Scientist: The target is a DUF2057 family protein from Shewanella: MKSTIRFFTAITMSLATLGAHAATLTVGDNLMIESVNGKVVENQPATLGEGTHLVELRFSDRYYTNAGSSGTWVQSAPLFTQVTVTQNEVLQLATPELKTEADARQYVKQPRVLVSSDTGRNEQLQLNTQAQLMTQLLTRS

The starting binder is a nanobody, numbered sequentially along its chain: EVQLVESGGGLVQAGGSLRLSCVASGIDVKSAFLAWYRQPPGNERDWVATILVGLTFLADSVKGRFTVSRDNAKNTLYLQMNSLEPEDTATYYCWDRVEEIWGQGTLVTVSS

Predicted starting complex, target first:
Amino acid sequence: MKSTIRFFTAITMSLATLGAHAATLTVGDNLMIESVNGKVVENQPATLGEGTHLVELRFSDRYYTNAGSSGTWVQSAPLFTQVTVTQNEVLQLATPELKTEADARQYVKQPRVLVSSDTGRNEQLQLNTQAQLMTQLLTRS
Amino acid sequence: EVQLVESGGGLVQAGGSLRLSCVASGIDVKSAFLAWYRQPPGNERDWVATILVGLTFLADSVKGRFTVSRDNAKNTLYLQMNSLEPEDTATYYCWDRVEEIWGQGTLVTVSS
Repeated sequence: MKSTIRFFTAITMSLATLGAHAATLTVGDNLMIESVNGKVVENQPATLGEGTHLVELRFSDRYYTNAGSSGTWVQSAPLFTQVTVTQNEVLQLATPELKTEADARQYVKQPRVLVSSDTGRNEQLQLNTQAQLMTQLLTRS
Repeated sequence: EVQLVESGGGLVQAGGSLRLSCVASGIDVKSAFLAWYRQPPGNERDWVATILVGLTFLADSVKGRFTVSRDNAKNTLYLQMNSLEPEDTATYYCWDRVEEIWGQGTLVTVSS
């Protein structure tokens, strides 16, 4: 079939395959994505297949208590949560507003993220340290 | 000191099965954050699977064909590979996230 070459249908099929399935995960400026499903990632956005993923986050932000200081960093341990996504979904995870160092230090004791997405999701996910995750999985405390 | 030693690699025909082992010392596999990576010839290391305190995760390319398990008494992590394809040819590495320690790797070759 000589006309088959002119369609370049393979290119169109490849583009449809590449773009049709992945969800995109981003995080607010005070969060970093450190791994997805135990796979270390260096950047956001993270590209996720449809389904549930274990996302490792780190909270890190700087707060100023004195004029002229370089500020004080508040940083969490690595934090884990399960995120479920659908095809082509665009999600963002963000902390609540944390205005002060005291707010941030209280936050890291019981961290959570707000989920928003282009599909209209608005929900909250608790974040767990590795120790909390181990306790939940190894015991029924 | 954490040490990871992989074994079980070899030559296998497409459609075959192989089980890789990663014997750990210096950490407890039961509560560890361990992963399998593979490096195809001439390519970068790709993530294959993770076990995190009993939760298991697999790359999409191996779901349904590979499974991860452990034997806590032997302090050993396993990667069971079924329905192998030539694209699975690689050196397979065990990796500890916390200490960032790699094993020496074990070569898997899948022939057509």

Colleague: Every structure and binding effect here is computed, not measured.

Scientist: What happens to affinity for the target when F57R is introduced into the binder?

Colleague: Predicted affinity falls sharply. The binder's Phe57, in CDR2, rests against target Asn37 and Leu54, and with arginine no reliable pose emerges. A flexible, charged side chain probably covers that leucine poorly. The starting design remains the template, the best so far on which each mutant is built.

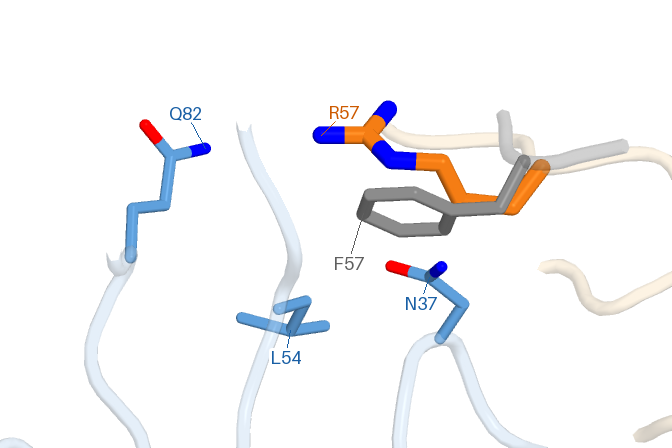
F57R near target Asn37, Leu54 and Gln82, with the old side chain gray, the new one orange and target residues blue. Here and below, any dashes link polar atoms that lie close in one sampled model; the discussion ignores those that don't recur across predictions.

Scientist: What's the verdict on L52D?

Colleague: Unfavourable, with much weaker predicted binding. Leu52 in CDR2 nestles among target Leu54, Phe80, Gln130 and Leu133, whereas the mutant cannot be placed with confidence. Burying a carboxylate in that mostly oily patch is probably costly.

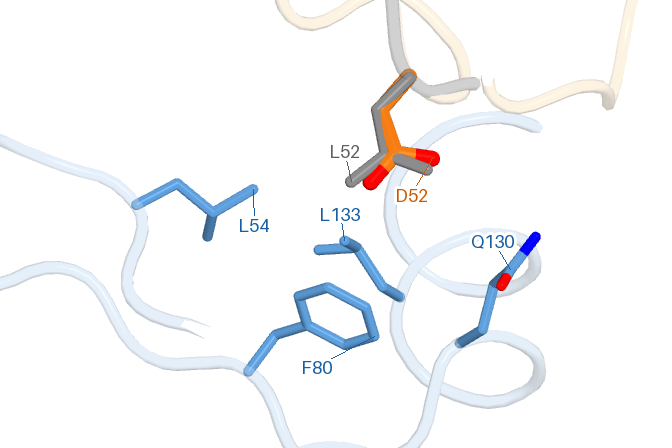
L52D laid onto the earlier design's pose, with target Leu54, Phe80, Gln130 and Leu133.

Scientist: Can you tell me whether L52E damages the interface?

Colleague: Yes, binding is expected to suffer, though less than with aspartate. Again there is no dependable pose. Glutamate is longer, but would bring the same charge to the same nonpolar patch. Leu52 stays.

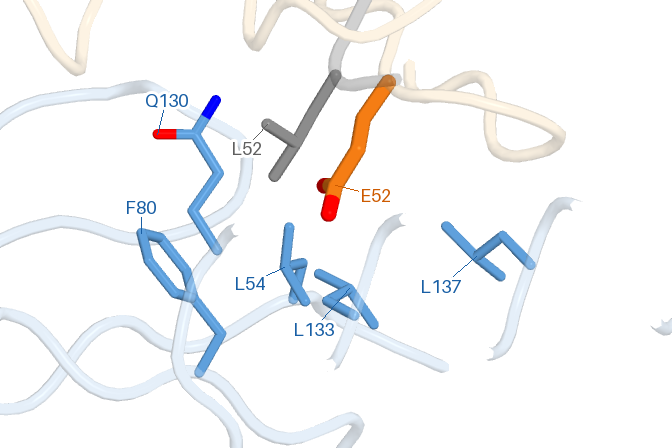
L52E with target Leu54, Phe80, Gln130, Leu133 and Leu137.

Scientist: With T50I, does the binder become less sticky toward the target?

Colleague: Yes, far less sticky in the prediction. Thr50 in CDR2 hydrogen-bonds to the backbone of target Asn37 and lies against Gly38. Isoleucine removes the hydroxyl and adds bulk beside that loop, and either could explain why the mutant finds no convincing pose.

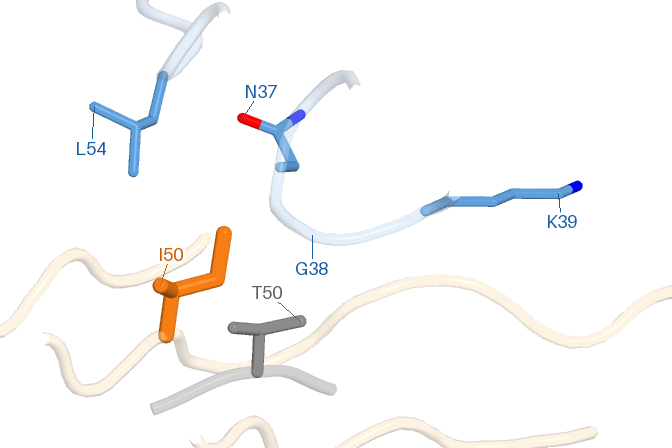
T50I with target Asn37, Gly38, Lys39 and Leu54.

Scientist: Is binding lower or higher after E99G?

Colleague: Higher, as modelled, so this mutant becomes the template. Neither residue at this CDR3 position keeps a contact with the target, but other contacts shift. Binder Leu52 trades target Phe80 and Gln130 for Met134 and Leu137, binder Ser31 gains target Leu138, and binder Val53 leaves target Leu133. Removing a charge or loosening the loop may let the binder settle differently against the target's helix.

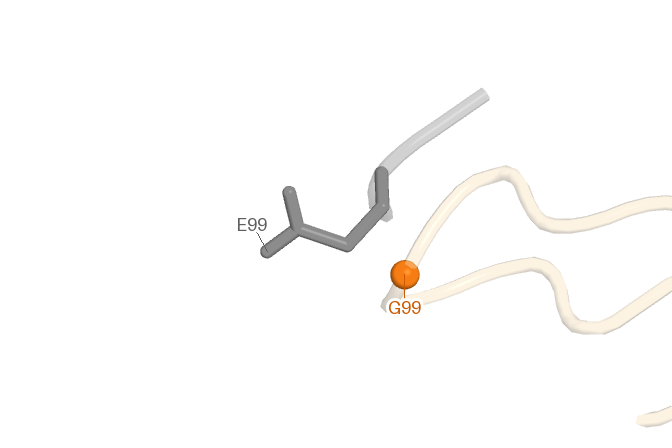
E99G, with no target residue close enough to be drawn.

Scientist: True or false: with G54D, the binder no longer binds as well as the template.

Colleague: False; it is predicted to bind better. Gly54 in CDR2 has no lasting contact, while aspartate forms a salt bridge with target Arg140. This carboxylate has an opposite charge within reach, which plausibly explains the gain. G54D joins the template.

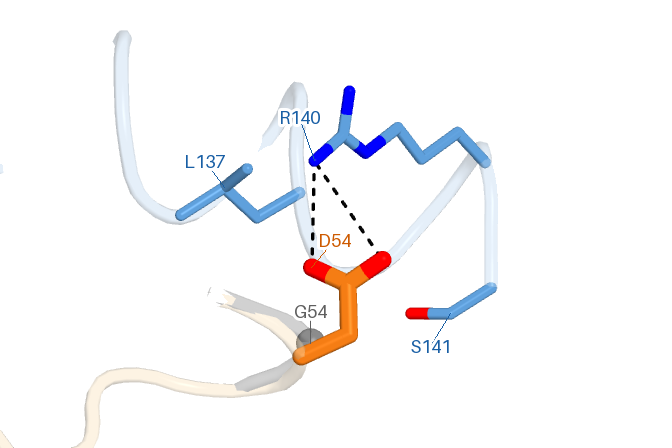
G54D with target Leu137, Arg140 and Ser141.

Scientist: What happens to affinity when V53W is introduced?

Colleague: Computed affinity drops steeply. Val53 in CDR2 fits against Leu137 and Leu138 of the target's helix, and tryptophan meets Met134 instead. Binder Ser31 also loses target Leu138, although binder Arg97 gains a salt bridge to target Glu34. The large ring seems not to fit where valine does.

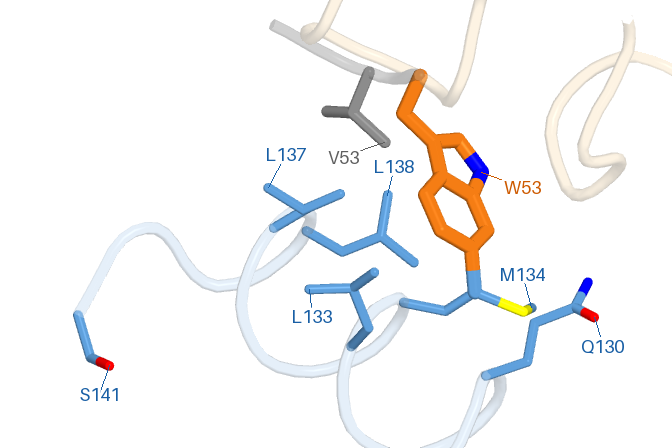
V53W with target Leu133, Met134, Leu137 and Leu138.

Scientist: And the verdict on T50S?

Colleague: Neutral. Predicted binding is about the same. Serine keeps the hydrogen bond to the target's Asn37 backbone while giving up threonine's packing against Asn37 and Gly38, and some contacts shift elsewhere. Together with T50I, this suggests that a small residue with a hydroxyl is what matters. The template keeps threonine.

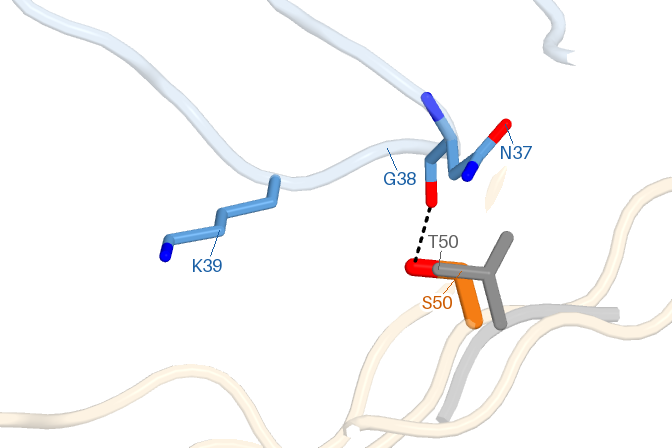
T50S with target Asn37, Gly38 and Lys39.

Scientist: Does R97A damage the interface?

Colleague: Yes, modelled binding suffers badly. Arg97 in CDR3 forms a salt bridge with target Glu56. With alanine the binder adopts a different pose, where that residue only grazes target Asn122 and Gln124. The charge pair probably helps fix the binder's orientation.

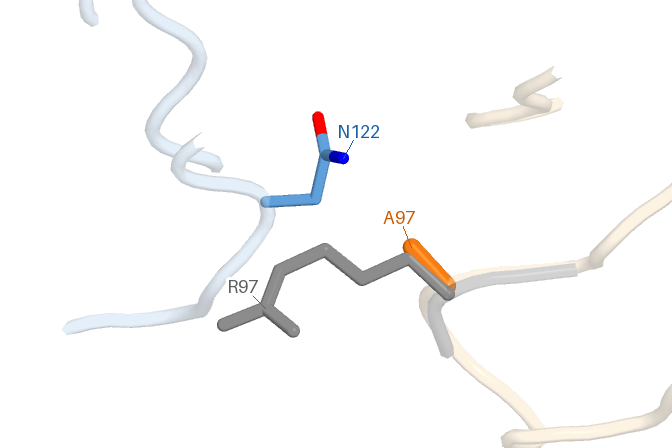
R97A, with the old binder laid onto the new pose, near target Asn122.

Scientist: Does the L55I mutant become less sticky?

Colleague: Yes, less sticky by prediction. At this CDR2 position both leucine and isoleucine lean on target Leu137, so the contacts don't explain the loss. Branching closer to the backbone may fit less comfortably.

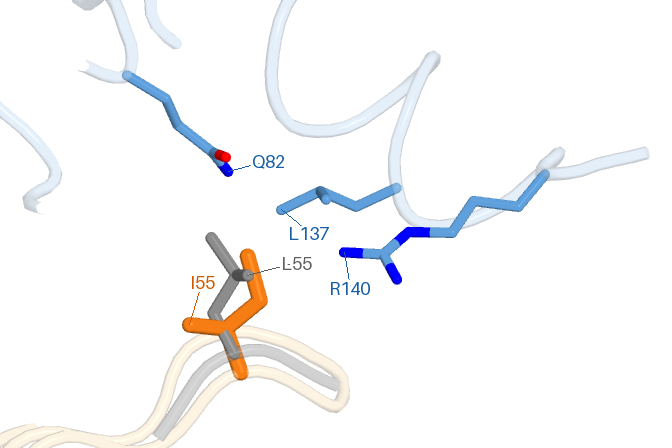
L55I with target Gln82, Leu137 and Arg140.

Scientist: Is binding lower or higher after L55Y?

Colleague: Much lower, as computed. Tyrosine leaves target Leu137 for Leu54 and Leu133 and hydrogen-bonds to Gln82. Meanwhile binder Leu52 slips from target Met134 and Leu137 back to Phe80 and Gln130, and binder Ser31 loses target Leu138. The ring appears to undo the arrangement that comes with E99G, at a cost its new contacts don't repay.

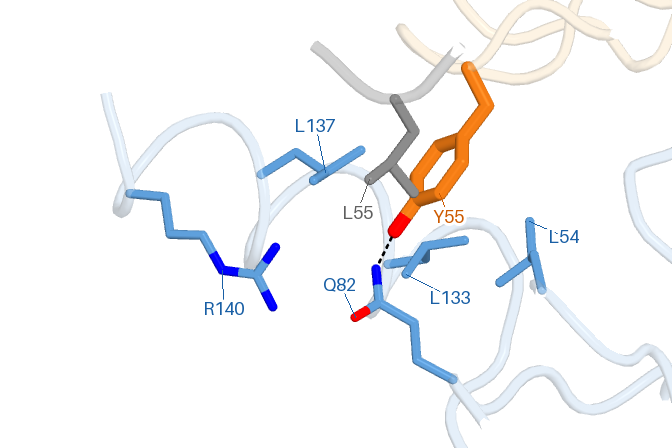
L55Y with target Leu54, Gln82, Leu133 and Leu137.

Scientist: True or false: with L55S, the binder falls short of the template.

Colleague: True, it is expected to bind far less well, and its pose is uncertain. Serine is probably too small and polar to cover target Leu137. With isoleucine and tyrosine also losing, both shape and oiliness seem to count, and Leu55 stays.

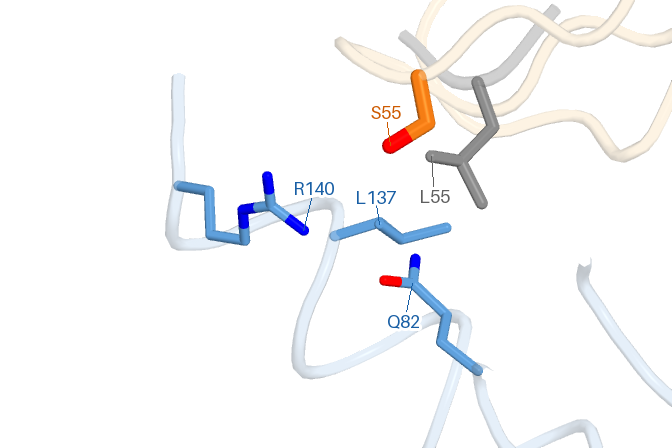
L55S with target Gln82, Leu137 and Arg140.

Scientist: What does L52Q do to affinity?

Colleague: Predicted affinity falls a long way. In the current template Leu52 sits against target Leu133, Met134 and Leu137, and glutamine yields no trustworthy pose. Since glutamine is neutral, polarity even without charge seems unwelcome here.

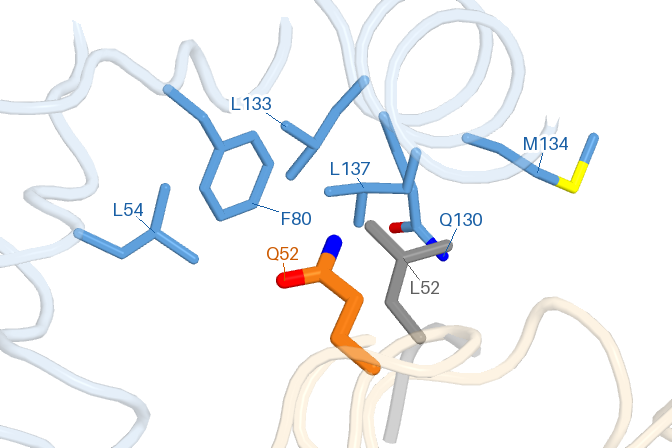
L52Q with target Leu54, Phe80, Leu133, Met134 and Leu137.

Scientist: What's the verdict on F57L?

Colleague: Strongly unfavourable, with weaker modelled binding and no well-defined pose. Leucine is hydrophobic yet fails as arginine does, so covering target Asn37 and Leu54 may take phenylalanine's broad, flat ring.

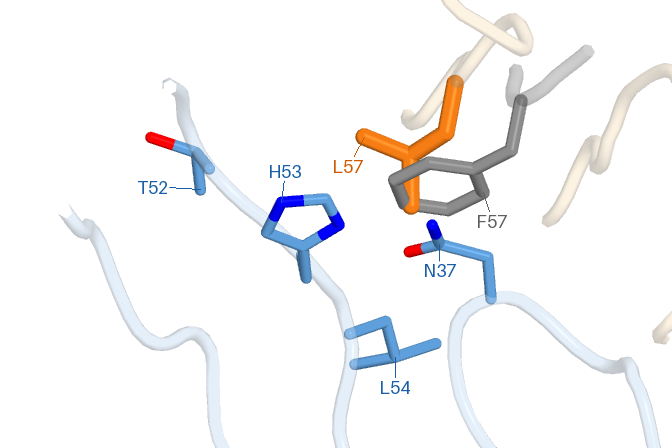
F57L with target Asn37, Thr52, His53 and Leu54.

Scientist: Would you say V98N damages the interface?

Colleague: No, it is predicted to benefit binding. Val98 in CDR3 only brushes target Gln130, whereas asparagine hydrogen-bonds to it, and binder Phe33 now reaches that glutamine too. An amide can both donate and accept hydrogen bonds, which likely suits this polar partner. The substitution enters the template.

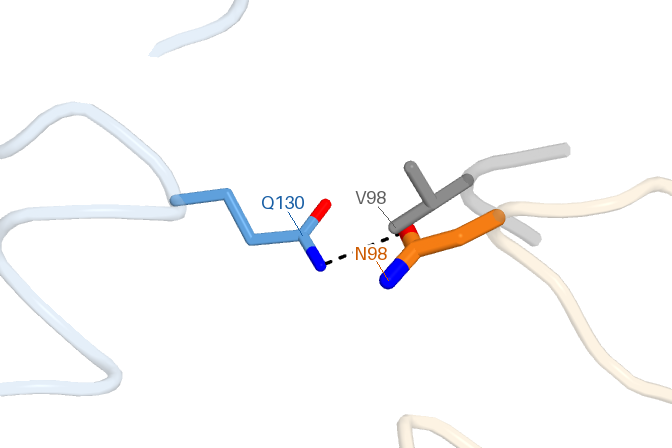
V98N with target Gln130.

Scientist: With S31N, does the binder become less sticky?

Colleague: No, about equally sticky in the prediction. Ser31 in CDR1 now just skims target Met134 and Leu138. Asparagine makes fuller contact with both, but a polar group may gain little on nonpolar side chains. Serine stays.

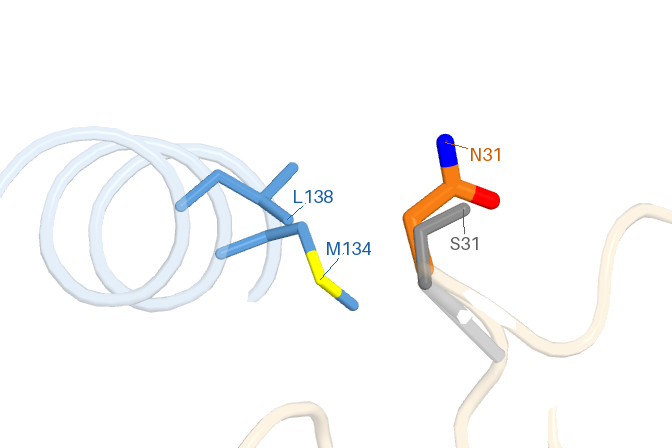
S31N with target Met134 and Leu138.

Scientist: Is binding lower or higher after L52S?

Colleague: Far lower, as modelled. Serine loses target Leu133 and hardly reaches Met134 and Leu137. Elsewhere binder Tyr37 and Trp47 gain hydrogen bonds to the backbone of target Gly38 and Asn37, and binder Phe33 meets target Leu54, but these apparently cannot replace leucine's hydrophobic packing.

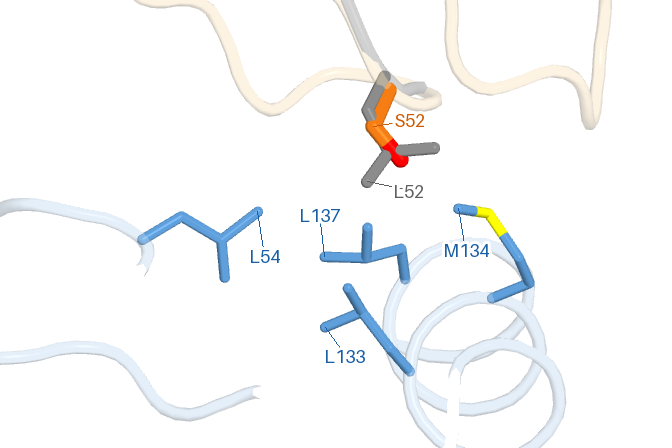
L52S with target Leu54, Leu133, Met134 and Leu137.

Scientist: True or false: the W95K mutant binds less well than the template.

Colleague: False; it is predicted to bind about as well. Trp95 in CDR3 makes only glancing contact with target Gly38, and lysine makes none that persists, so there seems little to lose. The template is unchanged.

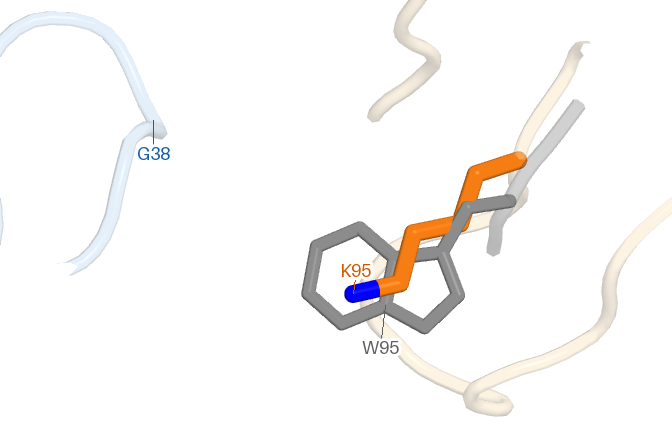
W95K with target Gly38.

Scientist: Which design comes out best overall?

Colleague: The one carrying G54D, V98N and E99G, with a confidently modelled interface and far better predicted binding than the start: EVQLVESGGGLVQAGGSLRLSCVASGIDVKSAFLAWYRQPPGNERDWVATILVDLTFLADSVKGRFTVSRDNAKNTLYLQMNSLEPEDTATYYCWDRNGEIWGQGTLVTVSS

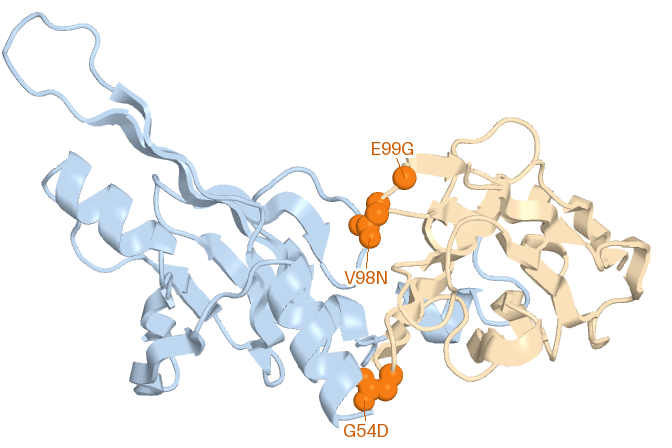
The whole final complex, with the target pale blue, the binder pale orange and the side chains that differ from the start as orange spheres.

Scientist: So what does this target want from a binder?

Colleague: The predictions favour closely fitting aliphatic side chains against the target's helix at Leu133, Met134, Leu137 and Leu138, supplied by binder Leu52, Val53 and Leu55. At the target loop from Asn37 to Lys39, they favour a small hydroxyl residue at binder position 50 and the ring of Phe57. Binder Phe33 and Trp47 also line that loop, though no mutant tests them.

Polar groups do best where they have partners: binder Arg97 with target Glu56, and binder Asn98 with target Gln130. Aspartate is favoured at binder position 54, although its bridge to target Arg140 is not among the final design's steady contacts. Glycine at 99 seems to help indirectly, and positions 31 and 95 tolerate the substitutions tried.

The predictions argue against polar or charged residues at 52, bulky tryptophan at 53, isoleucine at 50 and losing the arginine at 97. Even conservative hydrophobic swaps at 55 and 57 weaken predicted binding.